# Editing a helical minibinder against an orange carotenoid-binding domain

A phenylalanine at the start of a target helix marks this binding site, where nonpolar side chains lie alongside an asparagine and two arginines. The target is an orange carotenoid-binding domain-containing protein from the Terrabacteria group, and a 78-residue minibinder meets it with two helices. All structures here are computed, and the effects on binding are estimates that no experiment has tested.

Target sequence: MTFTSDSASTRFSQAFGIQTGDAVASTITVFQALSIDDQLAVLWYAYTEMGRSITPAATGAARLQLAEGLLNQIKQMSHAEQLQVMRDLAAKNNTQVSRSYGILSNNTKLAFWYELSELMVKGFVVPVPTDYKISRDGSQVLEALKGLDFGQQITVLRKVVADMGVDPLAD

Starting binder: GEVERLKKEIRDLEDNFRSVMKGMTKTLEKLLANIEDKEARDKAIELIDFMALFKFLARNKYNYLMRKLAEAEARAAQ

Each mutant is compared with the baseline, the best design so far.

## Met13, Ile20 and Tyr49

The first mutant has methionine in place of Leu13, isoleucine in place of Val20 and tyrosine in place of Asp49. On the binder's first helix, Leu13 rests on target Phe150 and Val20 grazes target Ile18. On the second, Asp49 forms a salt bridge with target Arg63 and a hydrogen bond with target Asn107.

Of the two designs, the baseline is predicted to bind far better. The mutant has no reliable pose. Losing the salt bridge may matter, but the edits cannot be separated.

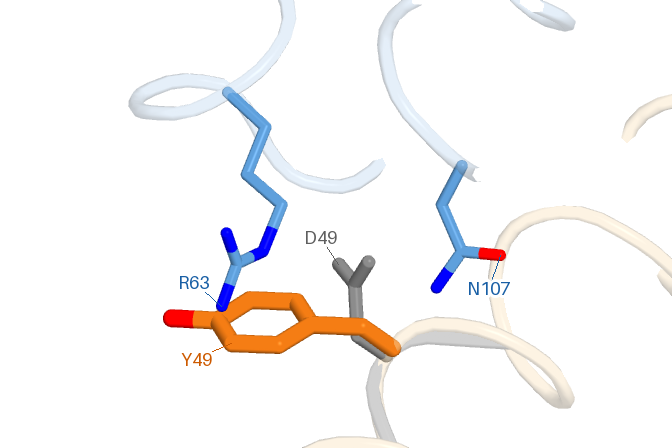
Tyrosine (orange) in place of Asp49 (gray), overlaid on the earlier pose beside target Arg63 and Asn107 (blue). Throughout, dashed lines are the polar contacts of just the one model drawn; a bond that most other predictions lack is treated as absent in the text.

## Trp53 and Gln54

This mutant carries tryptophan in place of Leu53, which touches target Asn107 and Leu110, and glutamine in place of Phe54, which covers target Phe150, Gly151 and Ile154.

Should the binder carry both, its predicted affinity falls sharply. No dependable complex emerges. Tryptophan may crowd its neighbors, while polar glutamine probably suits the greasy patch poorly.

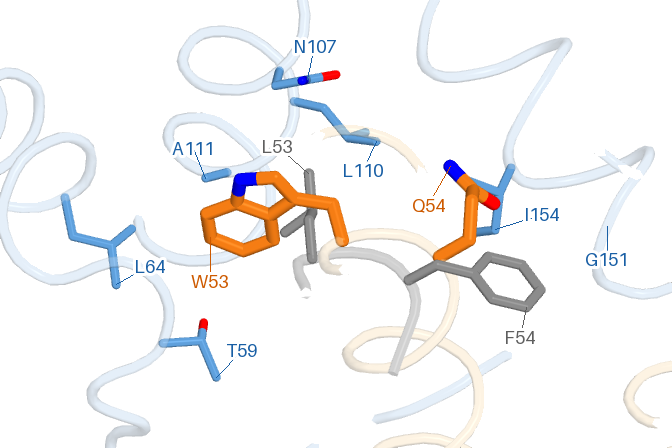
Tryptophan and glutamine in place of Leu53 and Phe54, overlaid near target Asn107, Leu110 and Ile154.

## Asp46, Glu49 and Phe57

The edits are aspartate in place of Glu46, glutamate in place of Asp49 and phenylalanine in place of Leu57. The old acids pair with target Arg158 and Arg63 respectively, and the leucine meets target Tyr114 and Ile154.

Predicted affinity: improved. All three edits enter the baseline. Both salt bridges persist, Asp46 adds hydrogen bonds to target Asn107, and Phe57 additionally reaches target Met50, Leu110 and Phe150. Fuller nonpolar packing and extra hydrogen bonding could each contribute.

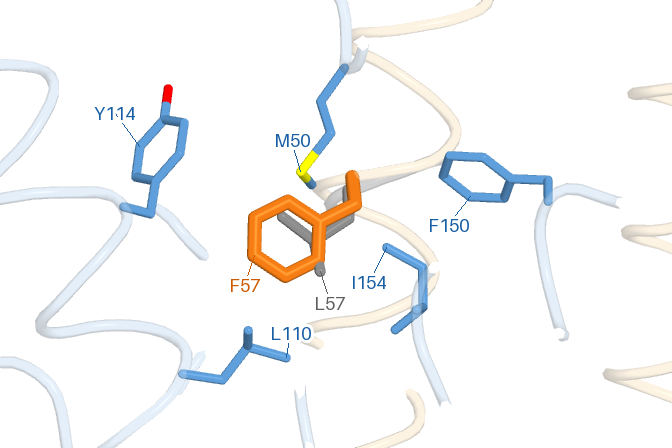
Phenylalanine in place of Leu57, among target Met50, Leu110, Tyr114, Phe150 and Ile154.

## His56

Histidine stands in place of Phe56, a second-helix ring lying against target Ala57, Ala58 and Tyr114.

The modeled effect on binding is detrimental. Histidine keeps only the contact with target Ala57, so reduced packing may be the cost in this sequence.

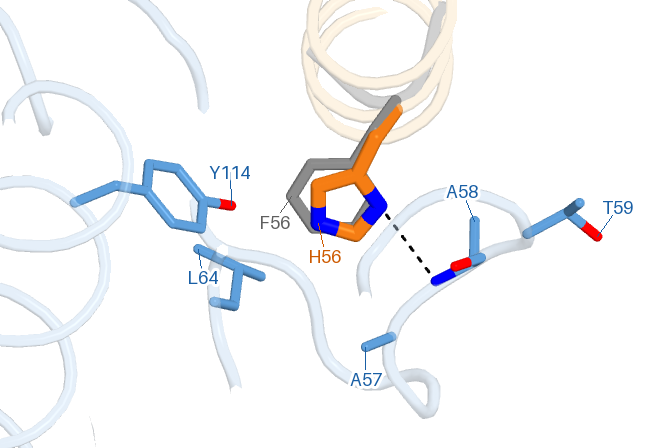
Histidine in place of Phe56, near target Ala57, Ala58 and Tyr114.

## Gly52

Glycine in place of Ala52 removes a methyl group that just brushes target Thr59.

Between baseline and mutant, the better predicted binder is the baseline. The faint contact survives, so glycine's tendency to loosen helices is a likelier cause.

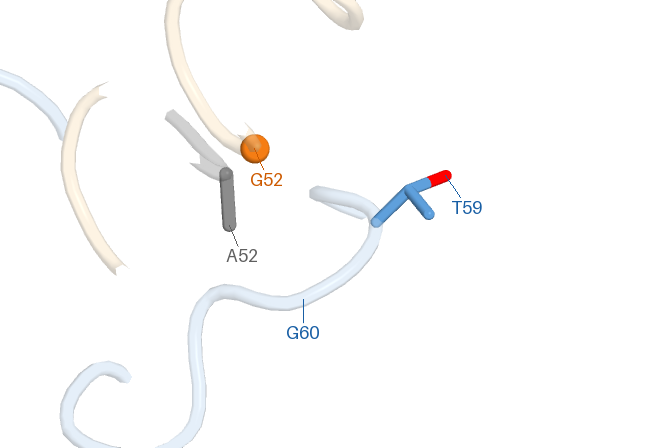
Glycine in place of Ala52, beside target Thr59 and Gly60.

## Asp49 and Trp50

The binder takes aspartate in place of Glu49, partner of target Arg63 and Asn107, and tryptophan in place of Phe50, which contacts target Phe12, Asn107, Ile154 and Arg158.

With these edits, affinity is expected to drop steeply. Asp49 still bonds to target Asn107 but loses Arg63. Trp50 trades target Phe12 for Phe16 and Leu110, and binder Lys61 gains a backbone hydrogen bond with target Met50. Since aspartate reaches the arginine in the starting design, its shortness alone seems an insufficient explanation.

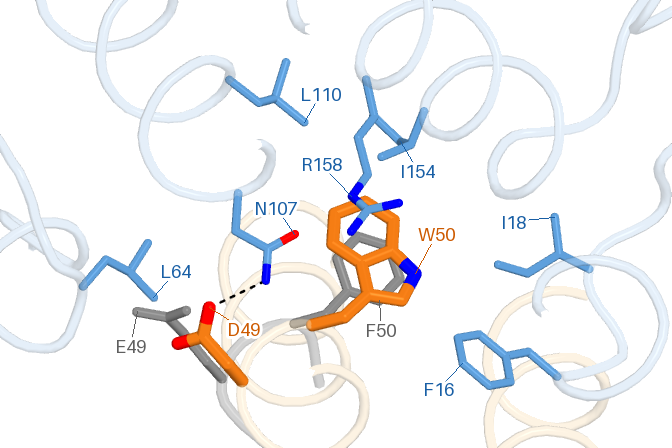
Aspartate and tryptophan in place of Glu49 and Phe50, near target Phe16, Asn107 and Arg158.

## Phe13 and Val16

The first helix receives phenylalanine in place of Leu13, neighbor of target Phe150, and valine in place of Asn16, which hydrogen-bonds to target Asp149 and the Gly151 backbone.

Computed affinity: compromised. Phe13 preserves the packing, but Val16 merely touches target Asp149, and binder Glu49 loses its bond to target Asn107. The missing hydrogen bonds plausibly explain the decline.

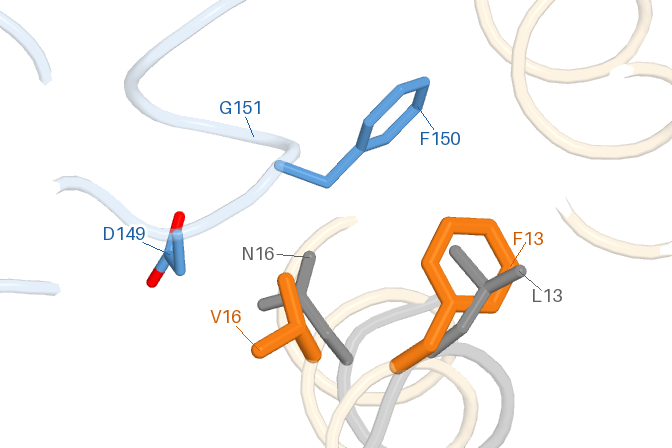
Phenylalanine and valine in place of Leu13 and Asn16, with target Asp149, Phe150 and Gly151.

## Glu46 and Ala49

Glutamate in place of Asp46 and alanine in place of Glu49 alter the binder acids that engage target Asn107, Arg158 and Arg63.

The predicted effect on binding is strongly detrimental, and the pose is uncertain. Alanine cannot form a salt bridge, and the longer glutamate may fit less well beside target Asn107.

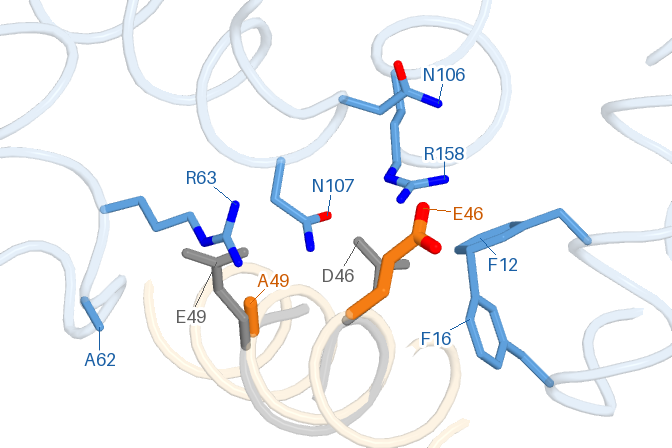
Glutamate and alanine in place of Asp46 and Glu49, overlaid near target Arg63, Asn107 and Arg158.

## Asp53

Aspartate sits in place of Leu53, which leans on target Asn107 and Leu110.

Of the two, the baseline is by far the better binder in the model. The mutant cannot be placed confidently; burying a charge against leucine is probably costly.

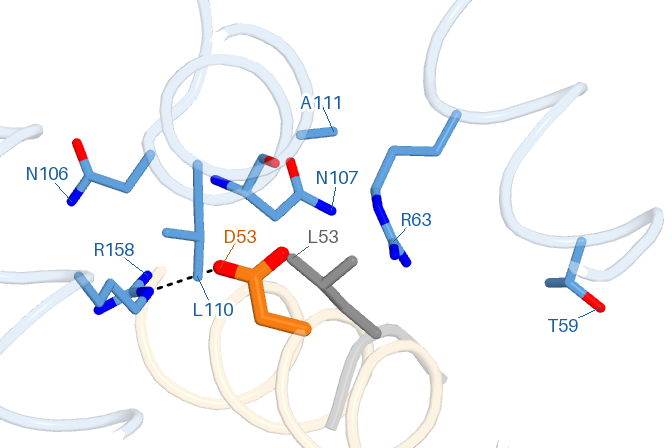
Aspartate in place of Leu53, near target Asn107, Leu110 and Ala111.

## Tyr23 and Glu46

This mutant has tyrosine in place of Gly23, which skims target Phe16 and Gly17, and glutamate in place of Asp46, partner of target Asn107 and Arg158.

Should the binder carry this pair, its modeled affinity plunges. No convincing pose results. The starting design accommodates Glu46, so crowding by tyrosine is a reasonable but unproven suspect.

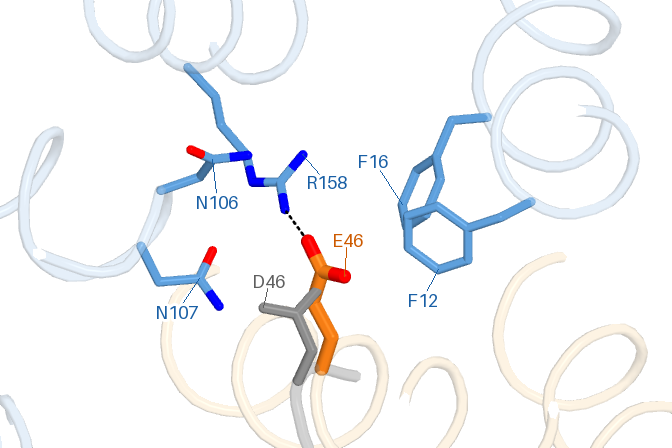
Glutamate in place of Asp46, near target Asn107 and Arg158.

## Arg49 and Asp57

Arginine in place of Glu49 reverses the binder charge facing target Arg63. Aspartate in place of Phe57 replaces the ring among target Met50, Leu110, Tyr114, Phe150 and Ile154.

Expected affinity: severely compromised. The binder adopts a different pose in which neither new residue holds a lasting contact. Charge repulsion and lost nonpolar packing are both likely.

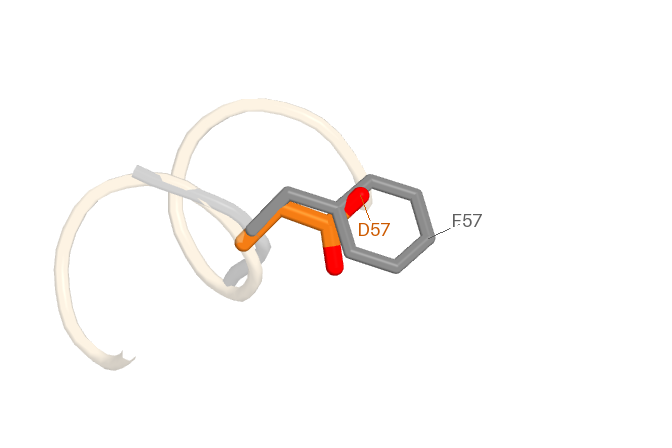
Aspartate in place of Phe57, with the old binder overlaid on the new pose.

## Lys75

Lysine appears in place of Arg75, near the binder's end and without a stable target contact.

The computed effect on binding is about neutral, and the baseline stays. Lysine keeps the charge and likewise finds no partner. Binder Phe57 loses touch with target Met50, apparently at little cost.

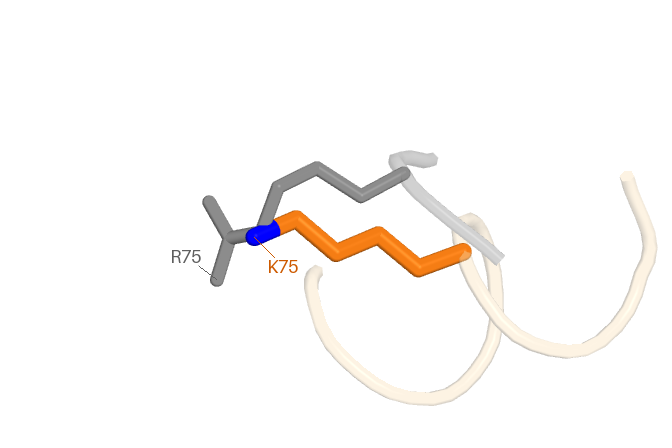
Lysine in place of Arg75, with no target residue nearby.

## Phe46

Phenylalanine comes in place of Asp46, the acid bonded to target Asn107 and Arg158.

Of baseline and mutant, the baseline is the much stronger predicted binder. No trustworthy pose is found, presumably because the ring offers neither charge nor side-chain hydrogen bonds.

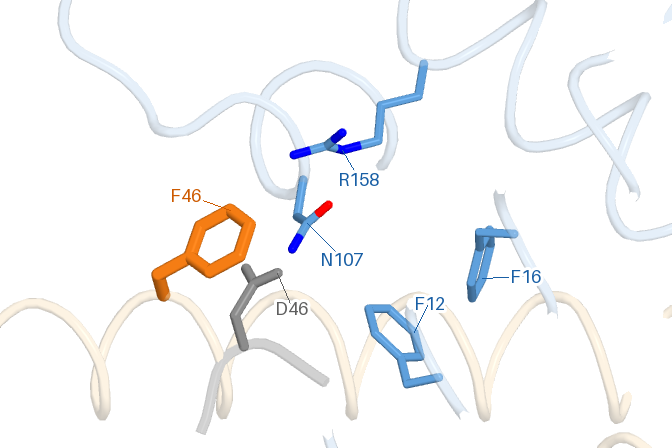
Phenylalanine in place of Asp46, near target Phe12, Phe16, Asn107 and Arg158.

## Ile61

The edit is isoleucine in place of Lys61, which lies along target Met50 and Phe150 and hydrogen-bonds to the backbone of target Glu49.

With isoleucine, predicted affinity falls greatly, and the pose is unresolved. A short, branched side chain probably cannot replace lysine's long stem and polar tip.

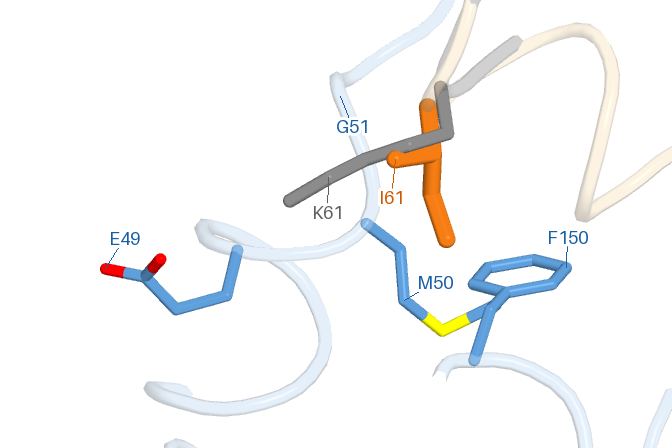
Isoleucine in place of Lys61, overlaid near target Glu49, Met50 and Phe150.

## Lys14 and His56

This mutant combines lysine in place of Glu14, which has no persistent target contact, with histidine in place of Phe56, which touches target Ala57, Ala58 and Tyr114.

Modeled affinity: improved. Both edits join the baseline. Lys14 makes no steady contact, His56 touches only target Ala57, and binder Glu49 loses its packing against target Arg63. Because histidine alone fares worse, the difference points to Lys14, though the contacts do not explain it.

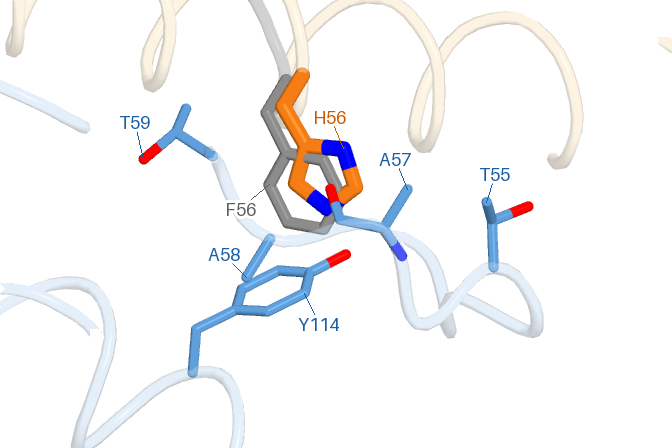
Histidine in place of Phe56, near target Thr55, Ala57 and Tyr114.

## Gln50

Glutamine stands in place of Phe50, now resting against target Asn107, Ile154 and Arg158.

The predicted effect on binding is unfavorable. Gln50 contacts only target Phe16, and binder Val20 parts from target Ile18. The ring probably fills space that a flexible amide cannot.

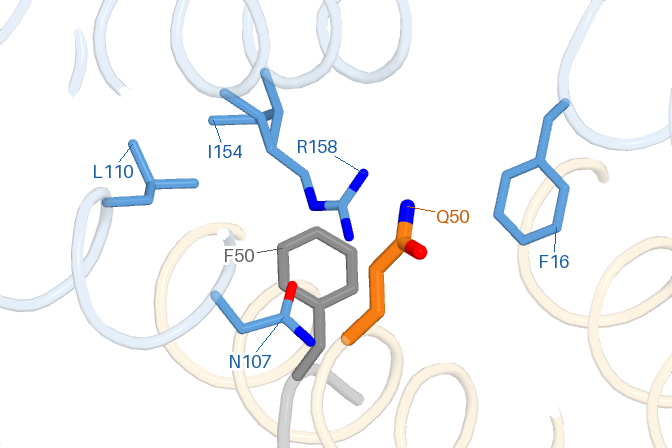
Glutamine in place of Phe50, near target Phe16, Ile154 and Arg158.

## Leu64

Leucine goes in place of Tyr64, which meets Gly51 in a target loop.

Of the two, the mutant is predicted to bind far better, and it becomes the baseline. Leu64 touches both Glu49 and Gly51 of the target. Binder Lys61 gains a salt bridge to target Glu49, binder His56 hydrogen-bonds to target Ser53, and binder Glu49 again lies against target Arg63. The smaller side chain may let the helix settle closer.

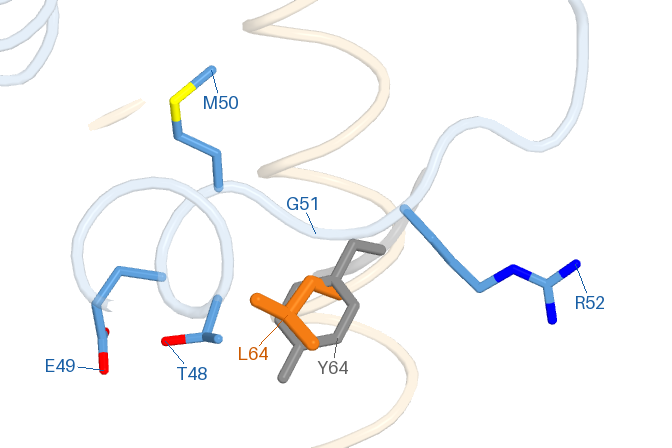
Leucine in place of Tyr64, beside target Glu49, Met50 and Gly51.

## Asn46, Gln54 and Tyr64

The edits are asparagine in place of Asp46, glutamine in place of Phe54 and tyrosine in place of Leu64. The old residues contact, respectively, target Asn107 and Arg158, the target's Phe150 patch, and target Glu49 and Gly51.

Should the binder carry all three, its expected affinity falls sharply. No reliable pose remains. The lost charge, lost ring and restored bulk may each contribute.

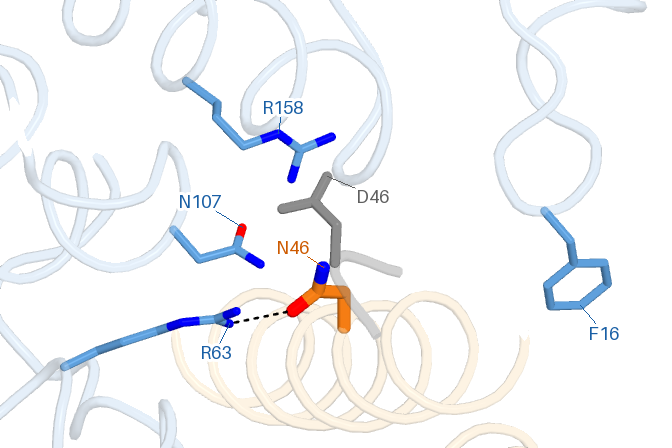
Asparagine in place of Asp46, overlaid near target Asn107 and Arg158.

## What the target wants

The best design carries Lys14, Asp46, Glu49, His56, Phe57 and Leu64. Its interface is modeled with confidence, and it is predicted to bind far better than the start.

Final binder: GEVERLKKEIRDLKDNFRSVMKGMTKTLEKLLANIEDKEARDKAIDLIEFMALFKHFARNKYNLLMRKLAEAEARAAQ

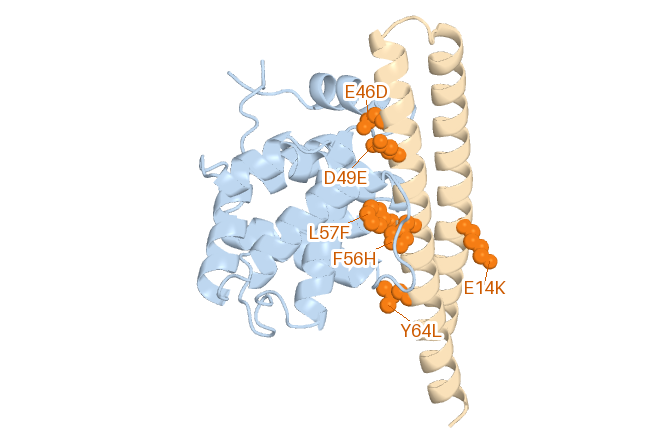
The final complex, with the target pale blue, the binder pale orange and the changed side chains as orange spheres.

The predictions favor a nonpolar core of binder Phe50, Leu53, Phe54 and Phe57, facing the target surface around Leu110, Phe150 and Ile154. Beside it they favor binder Asp46 and Glu49 opposite target Arg158 and Arg63. Binder Asn16 supplies hydrogen bonds near target Asp149, while a long Lys61 and a compact Leu64 suit the region around target Glu49. Binder His56 is favored only in the company of Lys14.

The predictions disfavor polar or charged replacements in the core, removal of either acid, glycine at binder position 52 and isoleucine at 61. Tryptophan at 50 or 53 and tyrosine at 23 also warrant caution, although each appears only alongside another edit.